Researcher: The surface our nanobody covers is mostly strands, with adjoining loops, on a WG repeat-containing protein from Bacteroidota.

The target sequence is: MKMFLILTISLLSFHMVSAQLTPFKDKETQLYGYKSPTGAIIVAPQYSMANAFRNGMAAVNKGAVVKNVTANGGKWGFLDSAGHVAIPLIYDYVQDFRGDSARVVKGRKKYLIDKTGKVIDEIRRYEIIRHPDPIDWKAKQ

The starting binder is: EVQLVESGGGLVQAGESLRLSCAASGSDFFFNQMGWYRQPPGKQREGVAAIFQNGETLYAESVKGRFAISKANAKNTVYLQMNSLRPEDTAVYYCKVDAERIPYWGQGTQVTVSS

Modeller: Numbering runs sequentially along each chain, without an antibody scheme. Structures and mutation effects are all computed, not measured. Each mutant is built on and compared with the incumbent, the best design so far.

Researcher: Does Q33W+R101Y reduce the binder's affinity?

Modeller: Yes, sharply, by prediction. In the incumbent, CDR1's Gln33 hydrogen-bonds to the backbone of target Ala71, while CDR3's Arg101 forms a salt bridge with target Asp92. With both turned aromatic, no reliable binding arrangement emerges, and either mutation could be responsible.

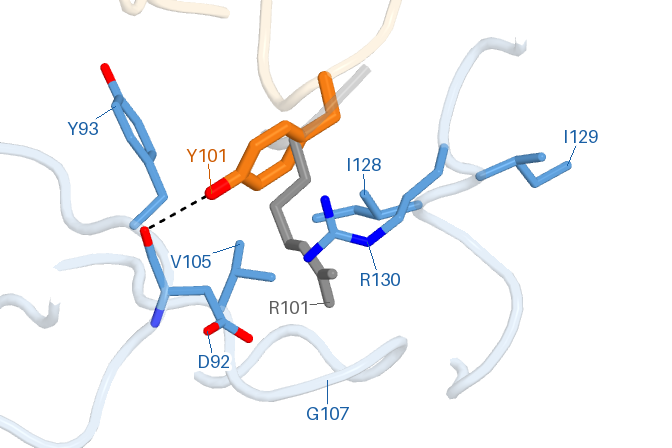
R101Y near target Asp92 and Tyr93, with the old side chain gray, the new one orange and target residues blue. Throughout, dashed lines are the polar contacts of just the one model drawn; the text counts only contacts that most of the models share.

Researcher: What does Y59F do to the interaction?

Modeller: Nothing notable; it is predicted to hold. This CDR2 residue only grazes target Val69 with or without its hydroxyl, which probably contributes little. The incumbent stays.

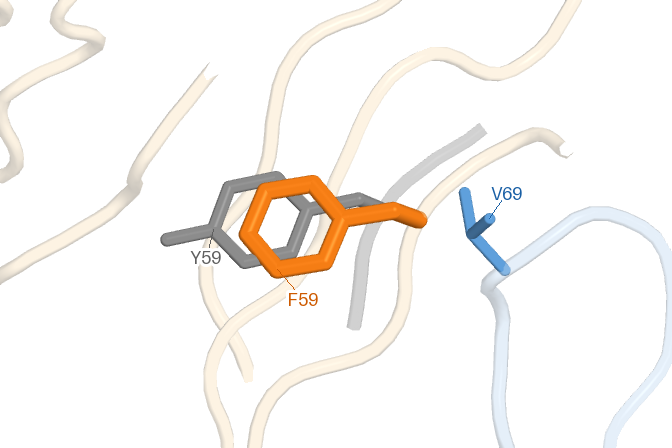
Y59F beside target Val69.

Researcher: Would F52Y+L58P be a step backward?

Modeller: No, a predicted step forward. In CDR2, Tyr52 keeps phenylalanine's packing against target Met49 and Ala71, adds Val66, and hydrogen-bonds to the backbone of Val69. Pro58 largely gives up leucine's contacts with those two valines. Tyrosine plausibly suits a nonpolar patch bordered by accessible backbone, though neither mutation is tested alone. Both carry forward.

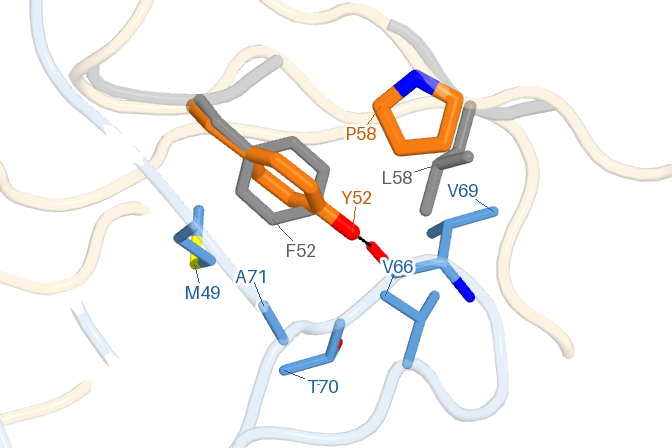
F52Y+L58P with target Met49, Val66, Val69 and Ala71.

Researcher: Would it bind better or worse after F30I+R101D?

Modeller: Better, the prediction says. In CDR1, Phe30 rests against target Gln95, whereas branched Ile30 also reaches Val94 and Arg103. Binder position 101 reverses charge, swapping its salt bridge from target Asp92 to Arg125 while staying against Tyr93. Either the broader packing or the new pairing could help, and both mutations join the incumbent.

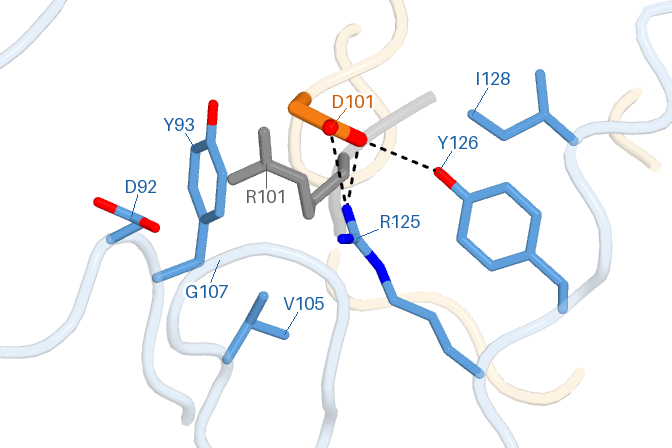
R101D with target Asp92, Tyr93 and Arg125.

Researcher: Is the N54Y+E56D mutant tighter or looser than the incumbent?

Modeller: Far looser, as modelled, with no convincing placement on the target. Before, both CDR2 residues hydrogen-bond to target Tyr32; Asn54 also lies against target Asn51, and Glu56 pairs with target Lys25. Tyrosine may crowd this polar corner, or the shorter aspartate may fall short of its partners.

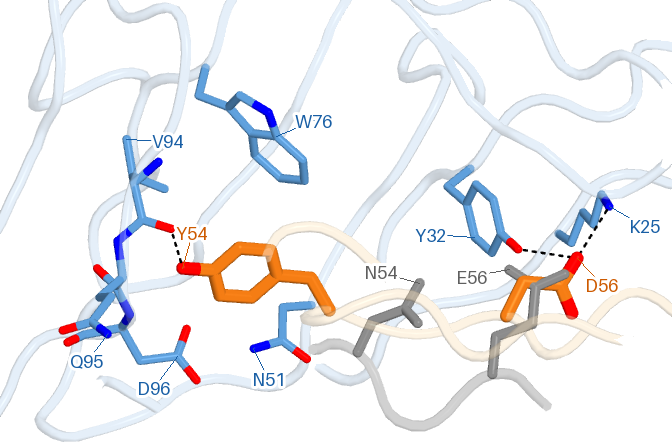
N54Y+E56D near target Lys25, Tyr32 and Asn51.

Researcher: Is G55D+Y104F a better binder, worse, or equivalent?

Modeller: A better binder, by prediction, and the new incumbent. Neither CDR2 position 55 nor CDR3 position 104 touches the target consistently, before or after. Binder Ile30 gains packing against target Tyr93, but the contacts don't reveal how these mutations help.

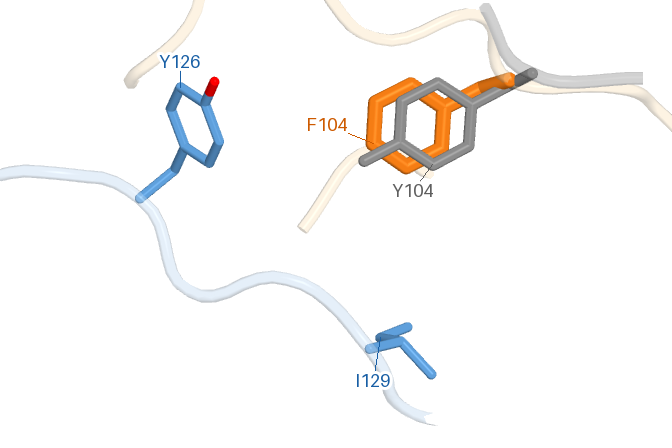
Y104F near target Tyr126 and Ile129.

Researcher: Does N54S reduce affinity?

Modeller: No, predicted affinity stays about level. Serine keeps asparagine's contact with target Asn51 and adds a hydrogen bond through its own backbone. Another small, neutral polar residue apparently serves equally well, and the incumbent keeps Asn54.

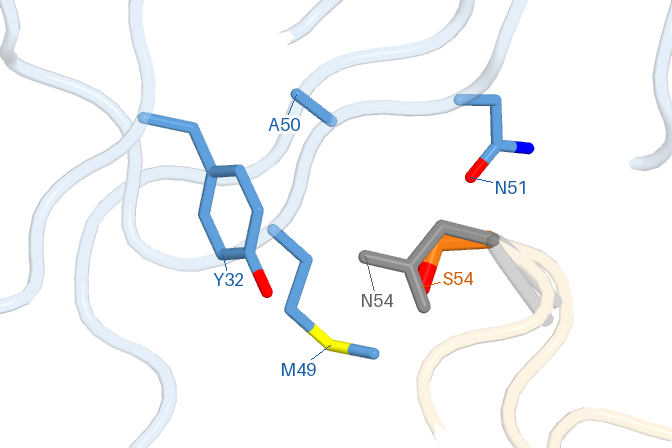
N54S with target Tyr32 and Asn51.

Researcher: What does F29M+Y52W do to the interaction?

Modeller: It loosens the modelled interaction. CDR1's Phe29 packs against target Tyr126, whereas methionine merely brushes target Lys110 and Ile128. Trp52 retains tyrosine's contacts and adds packing with target Val69, but binder Gln53 loses its hydrogen bond to target Asn51. The lost ring pairing or tryptophan's bulk could be the cost.

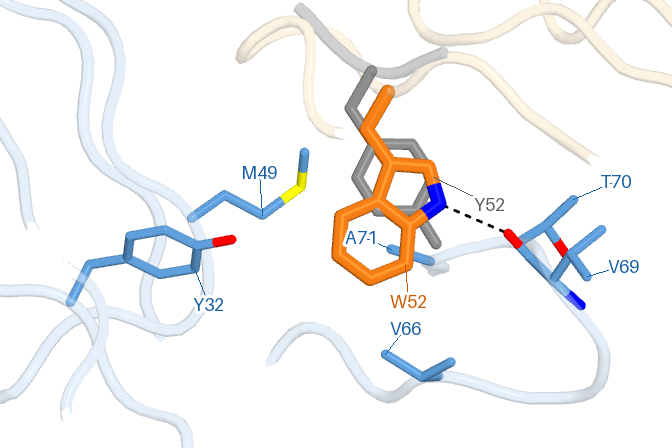
Y52W with target Met49, Val66, Val69 and Ala71.

Researcher: Would N32W+A50F be a step backward?

Modeller: Yes, predicted binding worsens greatly. CDR1's Asn32 sits against target Tyr93, which tryptophan hardly reaches. In CDR2, Phe50 adds target Thr70 to alanine's contact with Val69, but the binder shifts, and its Ile30 leaves target Tyr93 and Val94. One or both sites probably lack room for a ring.

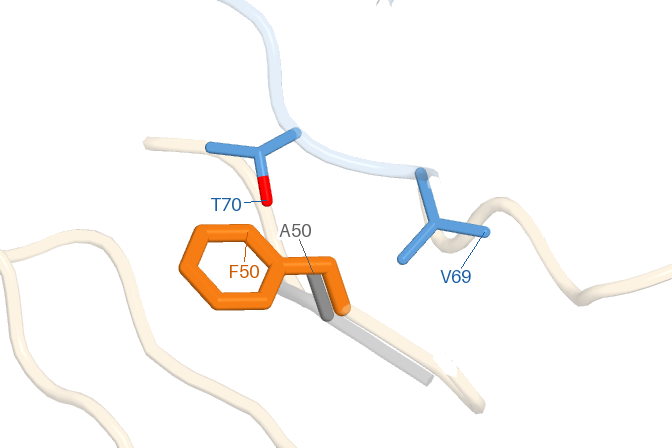
A50F beside target Val69 and Thr70.

Researcher: Would it bind better or worse after F29W+D98Y?

Modeller: Much worse, the prediction suggests. Binder Trp29 still meets target Tyr126. In CDR3, where Asp98 only skims target Thr70, tyrosine packs against it and hydrogen-bonds to target Asn72. Yet binder Ile30 loses target Tyr93, Val94 and Val104, so the added bulk may gain local contacts by unseating CDR1.

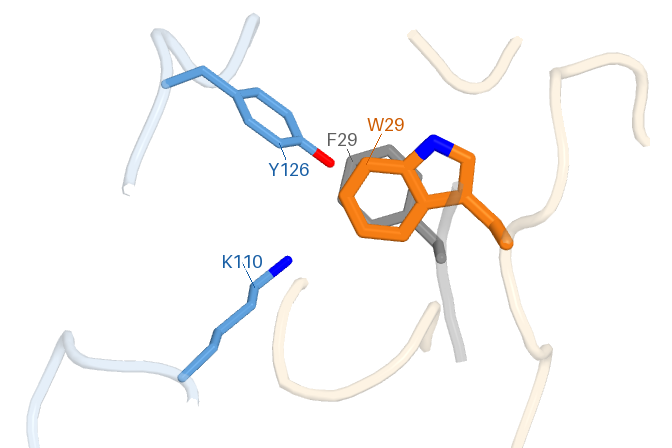
F29W near target Lys110 and Tyr126, with the old binder laid onto the new pose.

Researcher: Is the F29G mutant tighter or looser?

Modeller: Looser, by prediction. Glycine gives up the packing against target Tyr126. Next door, binder Asp28 loses a backbone hydrogen bond to target Lys110, and binder Ile30 slips off target Tyr93 and Val94. This lone mutation suggests Phe29 helps position its loop as well as touching the target.

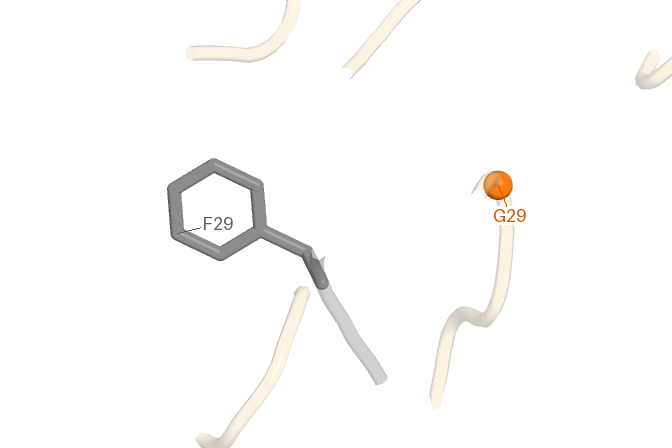
F29G, with the old binder laid onto the new pose and no target residue close enough to draw.

Researcher: Is N32T+E100M better, worse, or equivalent?

Modeller: A far worse binder, as computed. Binder Thr32 abandons target Tyr93 and scarcely meets Val94. CDR3's Glu100 packs against target Tyr93 and Val105 and forms a salt bridge with Lys110; methionine keeps Val105 and reaches Val94 and Gln95, but cannot pair charges. Binder Ile30 again loses packing. The missing charge is a plausible cause, though threonine may share the blame.

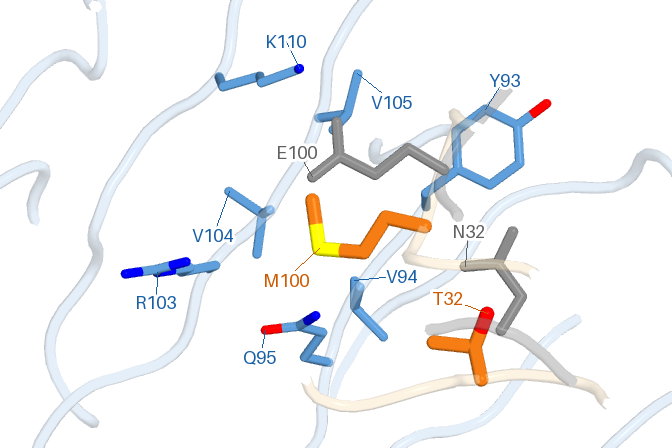
N32T+E100M with target Tyr93, Val94, Val105 and Lys110.

Researcher: Does N54L+E100D reduce affinity?

Modeller: Yes, predicted affinity drops steeply, and no dependable complex appears. Leucine puts a nonpolar side chain where binder Asn54 meets target Asn51. Aspartate keeps binder Glu100's charge but may be too short to lie across target Tyr93 and Val105 and reach Lys110. Their effects can't be separated.

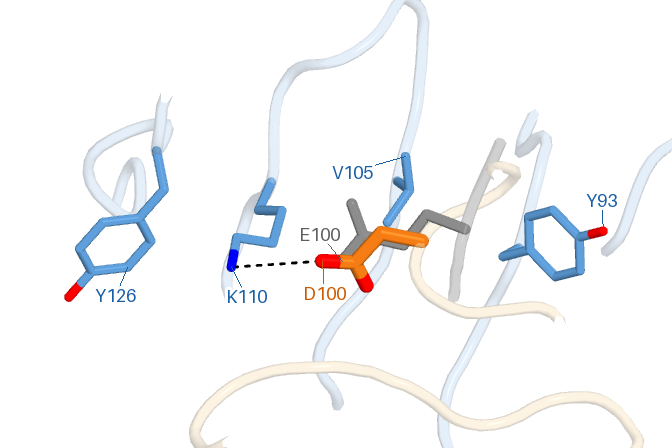
E100D near target Tyr93, Val105 and Lys110.

Researcher: What does F29Y+N54D do to the interaction?

Modeller: It is expected to loosen it. The binder sits differently, with its Tyr29 against target Arg108 instead of Tyr126. Binder Asp54 loses asparagine's contact with target Asn51 and finds no lasting replacement. Either the added hydroxyl or the added charge might favor this rearrangement.

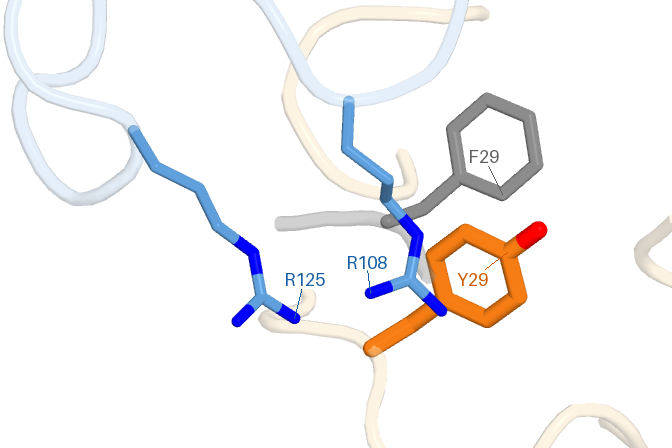
F29Y near target Arg108 and Arg125, with the old binder laid onto the new pose.

Researcher: Would P103S be a step backward?

Modeller: No, a predicted step forward, and it is kept. Neither proline nor serine at this CDR3 position has a persistent target contact. Freeing the backbone from proline's ring might let the loop settle better, but the contacts leave the gain unexplained.

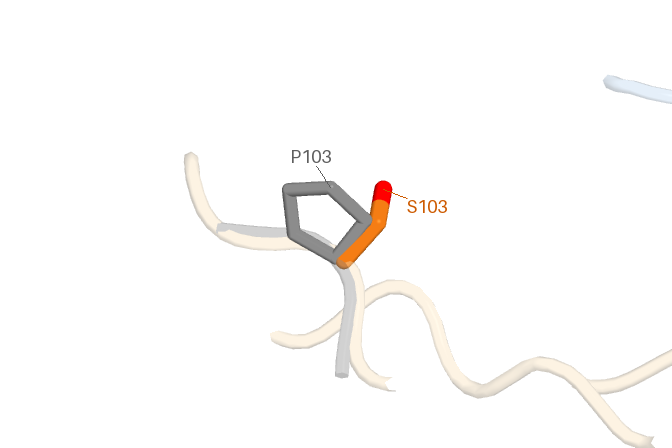
P103S, with no target residue close enough to draw.

Researcher: Which design comes out best?

Modeller: The one carrying F30I+F52Y+G55D+L58P+R101D+P103S+Y104F. It has a confidently modelled interface and is predicted to bind far better than the start.

Its sequence is: EVQLVESGGGLVQAGESLRLSCAASGSDFIFNQMGWYRQPPGKQREGVAAIYQNDETPYAESVKGRFAISKANAKNTVYLQMNSLRPEDTAVYYCKVDAEDISFWGQGTQVTVSS

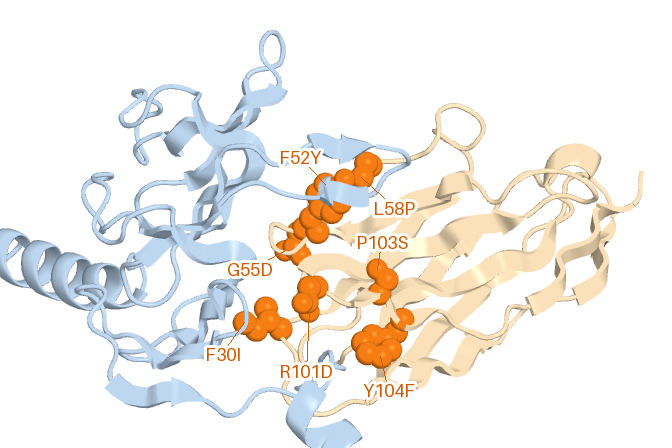
The whole final complex, with the target pale blue, the binder pale orange and side chains that differ from the start as orange spheres.

Researcher: What does this target want from a binder?

Modeller: The predictions favor phenylalanine at binder position 29 against target Tyr126, with a branched nonpolar residue at 30 over target Val94, Gln95 and Arg103. In CDR3 they favor acids: Glu100 reaching target Lys110 and Arg125, and Asp101 pairing with Arg125. Both, along with binder Asn32, lie against target Tyr93.

Around target Val69, Thr70 and Ala71, they favor packing combined with hydrogen bonds from binder Gln33, Tyr52 and framework Tyr37, with small Ala50 alongside. The polar corner suits binder Asn54 or Ser54 beside target Asn51, and Glu56 reaching target Lys25 and Tyr32.

They argue against replacing binder Phe29, shortening the glutamates at 56 and 100, adding large rings at 32, 33, 50 or 98, and putting bulk or charge at 54. Apart from the one about Phe29, those warnings rest on paired mutations, so each is tentative.